The target is a thiol-disulfide isomerase or thioredoxin from Streptosporangiales.

Target sequence: MTGPTIDEIGGPRGERATLVLFSTAFCAPCRATRRVLNEVAAIVSGVAVVEVDAESRLDLVRGLDVTSTPTVLVLDGAGAIVKRASGQPRKIDVIAALGAV

Starting nanobody, numbered sequentially along the chain: QVQLQESGGGLVQPGGSLRLSCAASGSISSFSTVGWYRQDPGKGRELVALIISDGRTLYAGSVKGRFTISRDNAKNTVYLEMSSLKPEDTAVYYCNAEDEEVYGPDGEFWGQGTQVTVSS

Backbone model:
């Protein structure tokens, strides 16, 4: 089993956590999720946000078993996936997930 | 259902202070978050201060130490005390709240905004 791993997601990594958003172009919940993730990352230090276009990265979609957009993966400081959520989160949901890392 | 109305904006000199108020038409104790955003024309909105349901406060780095968010549950009002104001704090300030249980756009509420201008 040699599919893409989380290490193949490009972009910046945060010292505390990295929020990885899988999205598509015509997706209102994806736009809302992007806003929430960026807002939380701006007020919680050490957090980076990385967006993956699911249509351009089918290798990652298949390898990480992403079944819908938006999907958010929370990576800890070591880059391990510690949480996965589908659908648009609230700010409180993202903050709570970051408290677990 | 819930309506938010900001007040307290105005023109102030650099180094000055202002207090913004956000009055809610219902109980603010039922929100998972309440907070303040700001926006200049042509830019996206920036979250600057947030109270979460357990009482903790969070601030953007650009305002930390100068702005204080608080709430008065009896008056259903959220405040932003702004001090040591700089010209770059000039923006329309918006109050925002997130419902404890309702997800999506029906669970998020915005005020109409109040202008803060920091200029000599």
């Amino acid at each position: 089993m040699t599919g893409p791993t989380i290490d193949e997601i490009g972009g910046p990594r945060g010292e505390r956590a990295t929020l990885v958003l899988f999205s598509t172009a015509f997706c209102a919940p994806c736009r809302a999720t992007r806003r929430v993730l960026n807002e939380v990352a701006a007020i919680v230090s050490g957090v980076a946000v990385v967006e993956v276009d699911a249509e351009s990265r089918l290798d990652l979609v298949r390898g990480l078993d992403v079944t819908s957009t938006p999907t958010v993966l929370v990576l800890d400081g070591a880059g391990a996936i510690v949480k996965r959520a589908s659908g648009q989160p609230r700010k409180i949901d993202v903050i709570a997930a970051l408290g677990a890392v | 259902q819930v309506q938010l109305q900001e007040s307290g904006g105005g023109l102030v000199q650099p180094g000055g202070s202002l207090r913004l108020s956000c009055a809610a038409s219902g109980s603010i104790s039922s929100f998972s978050t309440v907070g303040w955003y700001r926006q200049d024309p042509g830019k996206g909105r920036e979250l600057v201060a947030l109270i979460i349901s357990d009482g903790r406060t969070l601030y953007a780095g650009s305002v930390k130490g100068r702005f204080t968010i608080s709430r008065d549950n009896a008056k259903n009002t959220v405040y932003l005390e702004m001090s040591s104001l700089k010209p770059e704090d000039t923006a329309v300030y918006y109050c925002n709240a997130e419902d404890e249980e309702v997800y999506g756009p029906d669970g998020e509420f915005w005020g109409q905004g109040t202008q803060v201008t920091v200029s000599s």

Every structure and binding outcome here comes from prediction rather than measurement.

With L50T/E98D in place, predicted binding falls sharply. The binder's Leu50, in CDR2, lies against target Ile43 and Lys91, while its CDR3 Glu98 forms a salt bridge with Lys91 and hydrogen bonds to the backbone of Lys91 and Ile92. Both replacements are shorter and may not reach, but the variant has no reliable pose to inspect.

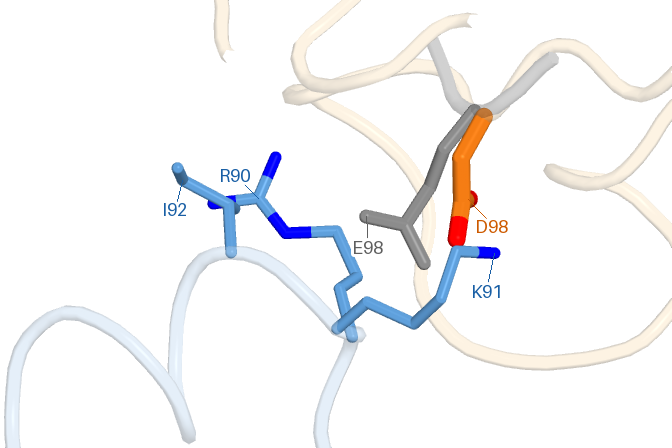
E98D overlaid on the earlier pose near target Arg90, Lys91 and Ile92, with the old side chain gray, the new one orange and target residues blue. In every panel, a dashed line is a polar contact in that particular model; only those that persist from model to model count as bonds in the text.

Following L58S/E108D, the complex shows impaired binding in the model. The binder's CDR2 Leu58 spans target Ile43 and Ile95; serine keeps only Ile43, although binder Leu50 picks up Ile95. In CDR3, Asp108 loses the salt bridges that glutamate makes with target Arg35 and Lys91. Either loss could matter.

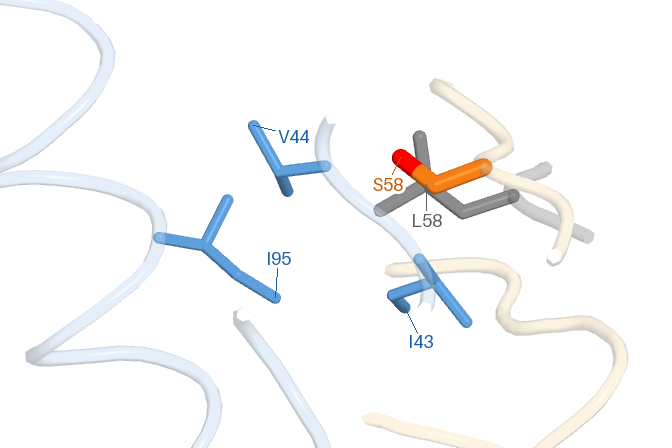
L58S with target Ile43, Val44 and Ile95.

In the S32W/E98W variant, predicted recognition of the target is far poorer than in the running best, still the starting design. No dependable pose emerges. Tryptophan may crowd the place where the binder's CDR1 Ser32 meets target Ile92, and at position 98 it cannot pair charges with target Lys91.

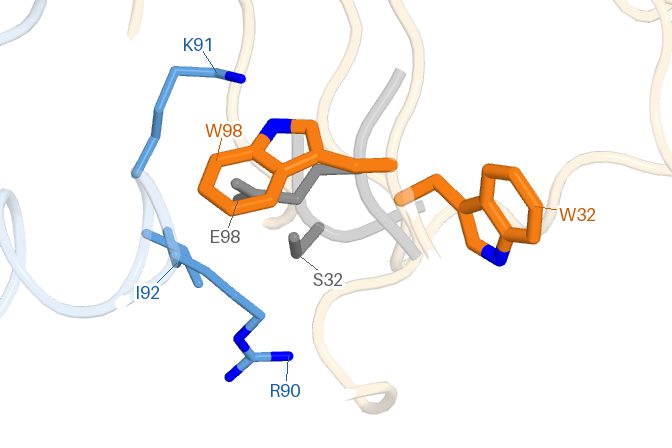
S32W/E98W overlaid on the earlier pose near target Arg90, Lys91 and Ile92.

After L58S/G104D, the binder is expected to hold the target much more loosely than the running best does, and its placement is uncertain. Serine again removes hydrophobic surface facing target Ile43 and Ile95. The binder's Gly104 only grazes target Gln88, but replacing a flexible glycine could distort CDR3.

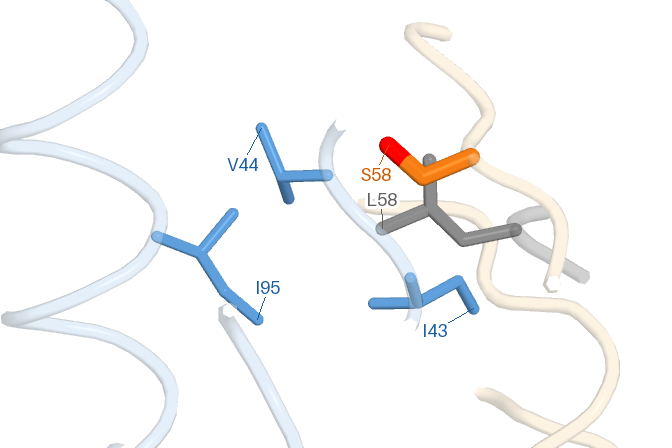
L58S beside target Ile43, Val44 and Ile95.

With Y59W/G104Q in place, computed binding falls. The pose shifts: the binder's CDR2 Trp59 hydrogen bonds through its backbone to target Arg16, whereas tyrosine only brushes Ile43, and binder Gln104 finds no lasting partner. Framework residues Tyr37 and Leu47 give up target Glu39 and make new contacts with Ile43, apparently a poor exchange.

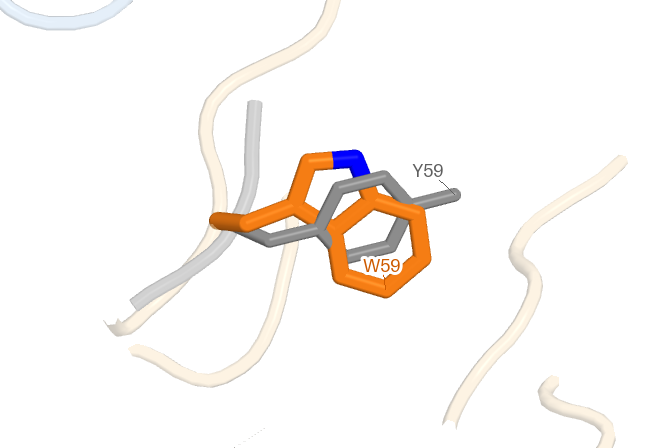
Y59W, with the old binder overlaid on the new pose and no target residue near enough to draw.

Following T33Q/I52F, the modelled complex shows severely impaired binding, with no trustworthy pose. The binder's Thr33, in CDR1, rests on target Lys91 and Ile92, and its CDR2 Ile52 on Ile92 and Ile95. Both replacements are larger and may overfill the space around that helix.

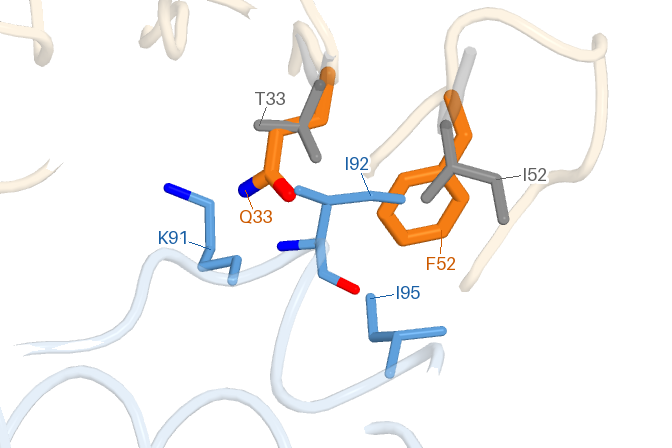
T33Q/I52F overlaid on the earlier pose near target Lys91, Ile92 and Ile95.

In the T33D/I52F variant, predicted recognition is far poorer than in the running best, again without a settled pose. Aspartate could complement target Lys91, but would also put a charge beside hydrophobic Ile92. The shared binder Phe52 is a suspect, though it is never tested alone.

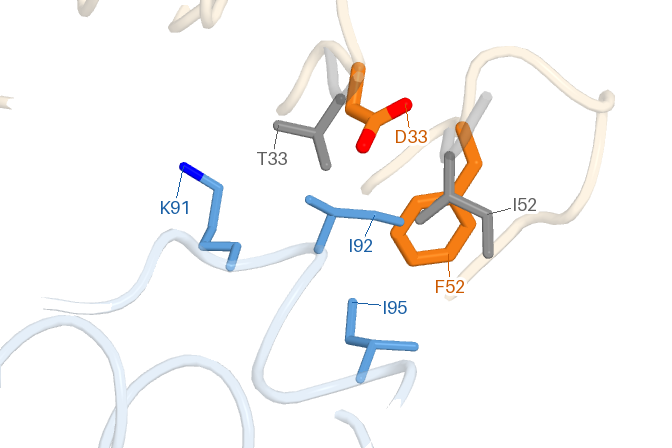
T33D/I52F overlaid on the earlier pose near target Lys91, Ile92 and Ile95.

After D54N/E101D, the binder is predicted to hold on more tightly than the running best does, and both mutations are carried forward. Its CDR2 Asn54 now skims target Val101, while CDR3 Asp101, like the glutamate before it, hardly meets target Arg90. The clearer changes are indirect: binder Ile52 gains target Val101, and binder Arg56 settles against target Ala100, hydrogen bonding to its backbone. Removing a negative charge may help CDR2 approach the target's C-terminus.

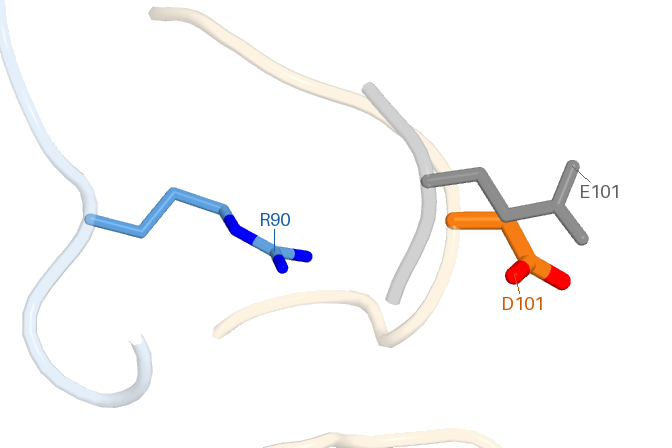
E101D with target Arg90.

With S32T/R56K in place, predicted binding drops steeply. The binder's Lys56 keeps arginine's contacts with target Ala100 and Val101, apart from a hydrogen bond to the Val101 backbone. In CDR1, both Thr32 and neighboring Thr33 lose target Ile92, perhaps because the added methyl group displaces the loop.

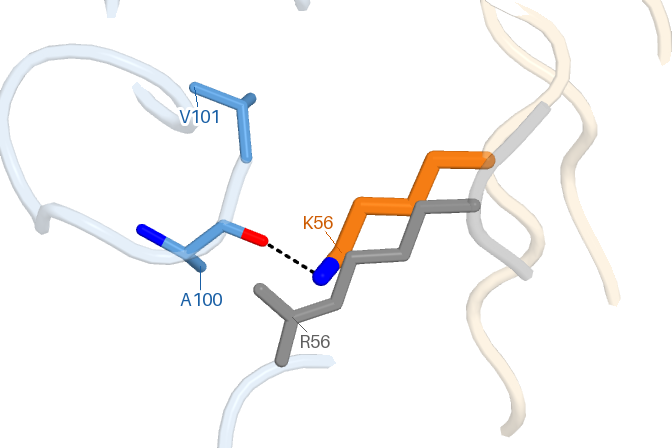
R56K with target Ala100 and Val101.

Following R56K/E100A, the complex shows essentially unchanged binding in the model, and the running best stands. The binder's CDR3 residue 100 hydrogen bonds to target Arg90 through its backbone, which alanine does equally well. Binder Lys56 behaves as before and seems tolerated, pointing toward S32T as the likelier cause of the previous drop.

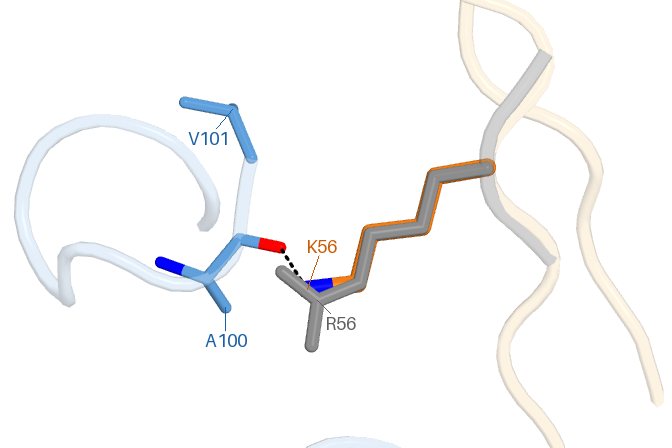
R56K beside target Ala100 and Val101.

In the N96E/Y103R variant, predicted recognition improves over the running best, and both CDR3 mutations are kept. Glu96 turns asparagine's hydrogen bond with target Lys91 into a salt bridge. Arg103 gives up tyrosine's hydrogen bond to target Arg90 but still lies against it, and pairs with target Asp93. Together, the new salt bridges seem to outweigh having two positively charged arginines so close.

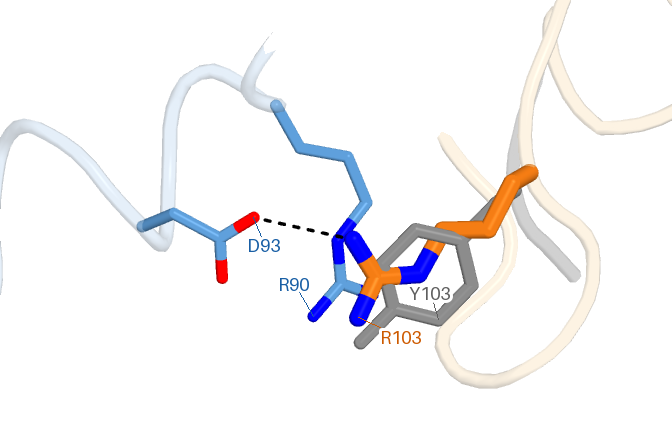
Y103R with target Arg90 and Asp93.

After L50P/R103S, the binder is expected to grip far more loosely than the running best does. Its Pro50 keeps target Ile43 but loses Lys91, and its Ser103 loses the Asp93 salt bridge and scarcely reaches Arg90. Contacts elsewhere with target Ile92 and Val101 also lapse, so proline may be disturbing the CDR2 backbone.

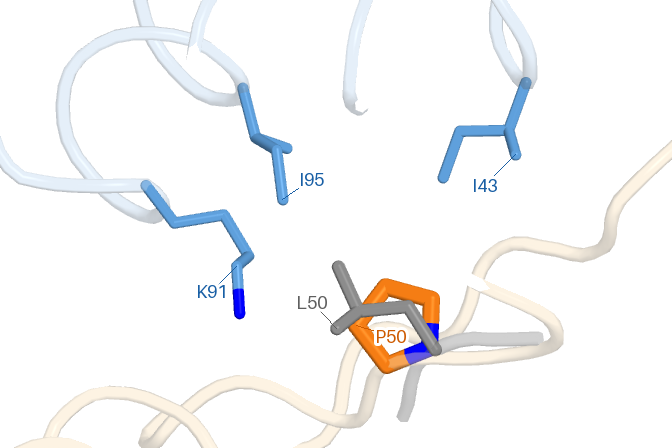
L50P with target Ile43, Lys91 and Ile95.

With S32Q/L58W in place, computed binding falls a long way, and no credible pose remains. Glutamine may be too long where binder Ser32 meets target Ile92, consistent with the other enlargements there. Tryptophan may likewise be too bulky between target Ile43 and Ile95, but the two effects cannot be separated.

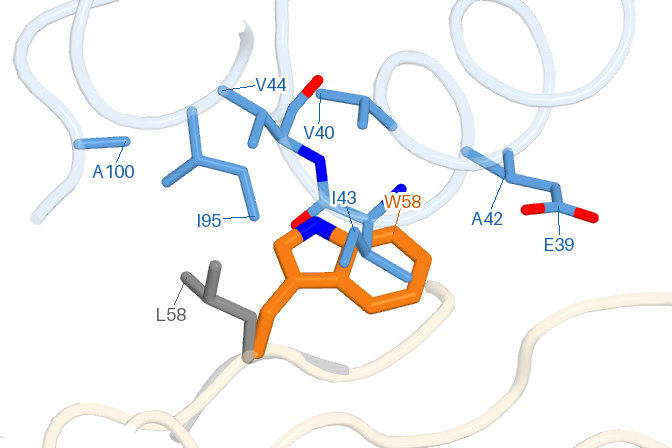
L58W overlaid on the earlier pose, with target residues including Ile43, Val44 and Ile95.

Following E96R/D99Q, the modelled complex shows greatly impaired binding and adopts a different pose. The binder's Arg96 loses the salt bridge to target Lys91 and only brushes Ile43, while CDR3 Gln99 loses aspartate's faint contact with target Arg90. Repulsion from Lys91 after the charge reversal is a plausible cause.

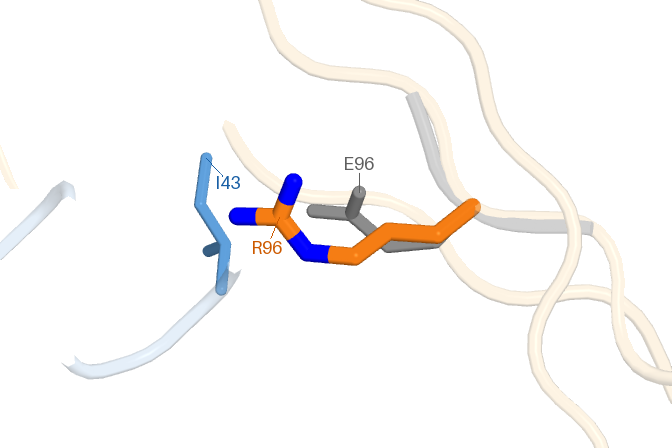
E96R near target Ile43, with the old binder overlaid on the new pose.

In the L50N/D99I variant, predicted recognition is much poorer than in the running best, and the binder cannot be placed reliably. Asparagine brings a polar amide to where binder Leu50 covers target Ile43 and Lys91, and isoleucine removes a negative charge near target Arg90. All the replacements for Leu50 offer less hydrophobic surface, which may be their common weakness.

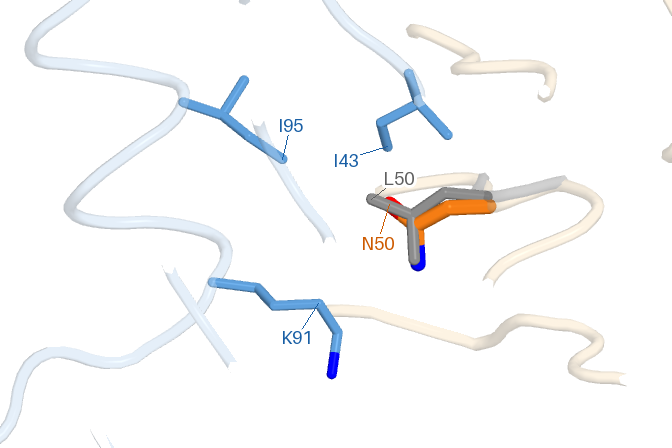
L50N overlaid on the earlier pose near target Ile43, Lys91 and Ile95.

After R56L/R103I, the binder is predicted to hold on more loosely than the running best does. Its Leu56 leaves target Ala100 and Val101 and just grazes Ile95; a leucine side chain cannot donate a hydrogen bond. Binder Ile103 lies against target Gln88 and Arg90, removing the like-charge pairing but also the Asp93 salt bridge.

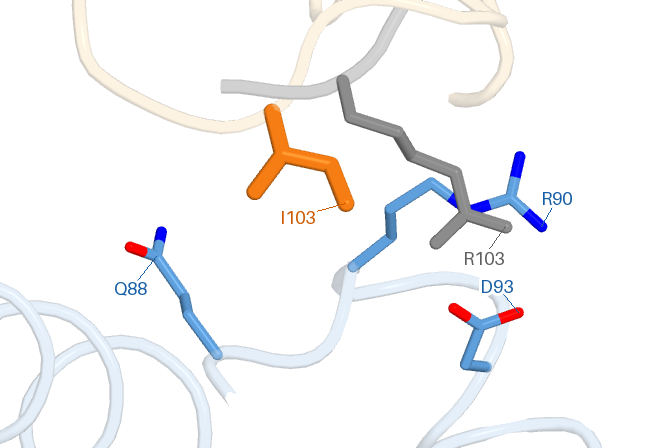
R103I with target Gln88, Arg90 and Asp93.

With S32A/L58F in place, predicted binding rises, and this variant becomes the running best. The binder's Ala32 keeps target Ile92 with a small, nonpolar side chain. Its Phe58 retains leucine's partners, target Ile43 and Ile95, and adds Val44 and Ala100. The single ring seems to fit this hydrophobic patch well, though alanine may share the credit. Binder Leu47 also gains target Lys91, and binder Asp99 a backbone hydrogen bond to target Arg90.

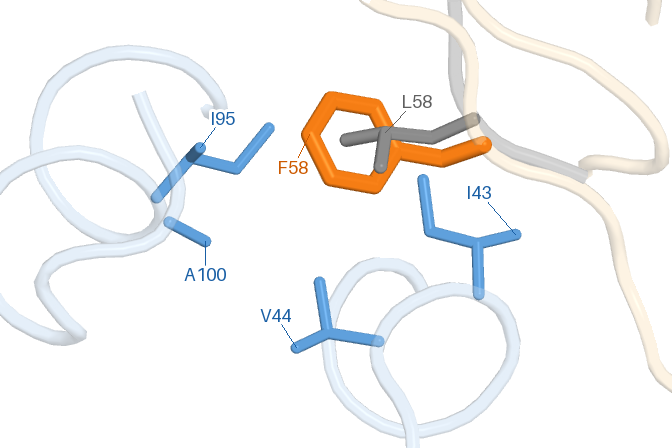
L58F with target Ile43, Val44, Ile95 and Ala100.

Following I52Y/F58M, the complex shows heavily impaired binding in the model, without a convincing pose. Tyrosine, like phenylalanine earlier, may be too large for the place binder Ile52 occupies against target Ile92 and Val101. Flexible methionine may also cover the neighboring patch less well than Phe58.

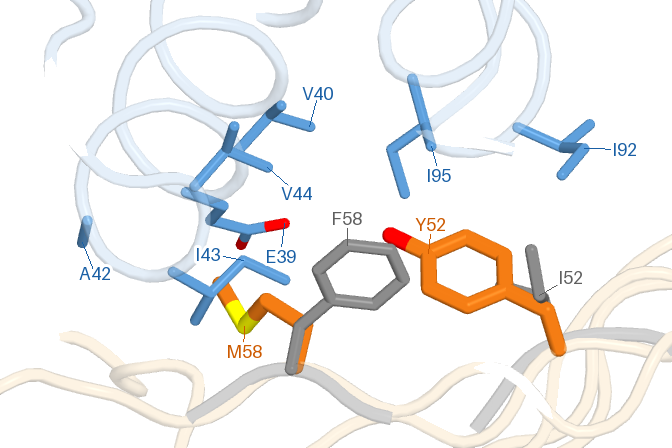
I52Y/F58M overlaid on the earlier pose, with target residues including Ile43, Val44, Ile92 and Ile95.

The best design overall carries S32A/D54N/L58F/N96E/E101D/Y103R. It is predicted to bind far better than the starting design, and its interface is modelled with confidence.

Final sequence: QVQLQESGGGLVQPGGSLRLSCAASGSISSFATVGWYRQDPGKGRELVALIISNGRTFYAGSVKGRFTISRDNAKNTVYLEMSSLKPEDTAVYYCEAEDEDVRGPDGEFWGQGTQVTVSS

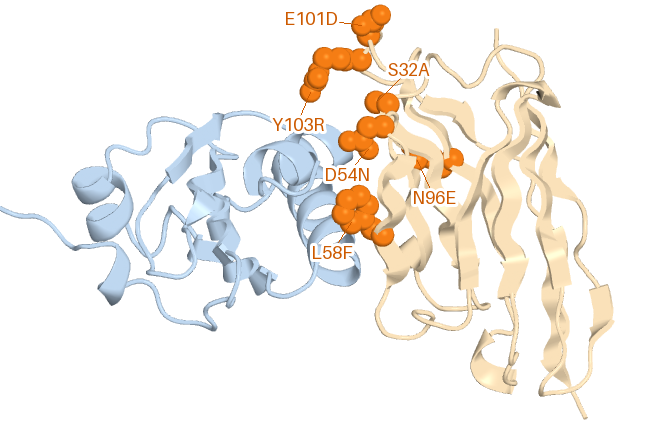
The final complex, with the target pale blue, the binder pale orange and side chains that differ from the start shown as orange spheres.

Because the mutations come in pairs, preferences at single positions remain inferences. The predictions favor well-fitted hydrophobic side chains over target Ile43, Val44, Ile92, Ile95, Ala100 and Val101: leucine at binder position 50, isoleucine at 52 and phenylalanine at 58. Target Ile92 appears to suit small CDR1 neighbors, alanine or serine at 32 and threonine at 33. Framework Tyr37 and Leu47 hold target Glu39 and Lys91, while arginine or lysine at binder position 56 hydrogen bonds to the backbone at the target's C-terminus.

In CDR3, the predictions favor glutamates at 96 and 98 to pair with target Lys91, arginine at 103 to reach target Asp93, and a backbone hydrogen bond to target Arg90. They argue against enlarging binder residues 32 or 33, placing an aromatic ring at 52, shrinking 50 or 58, replacing Gly104, or bringing a positive charge up against target Lys91.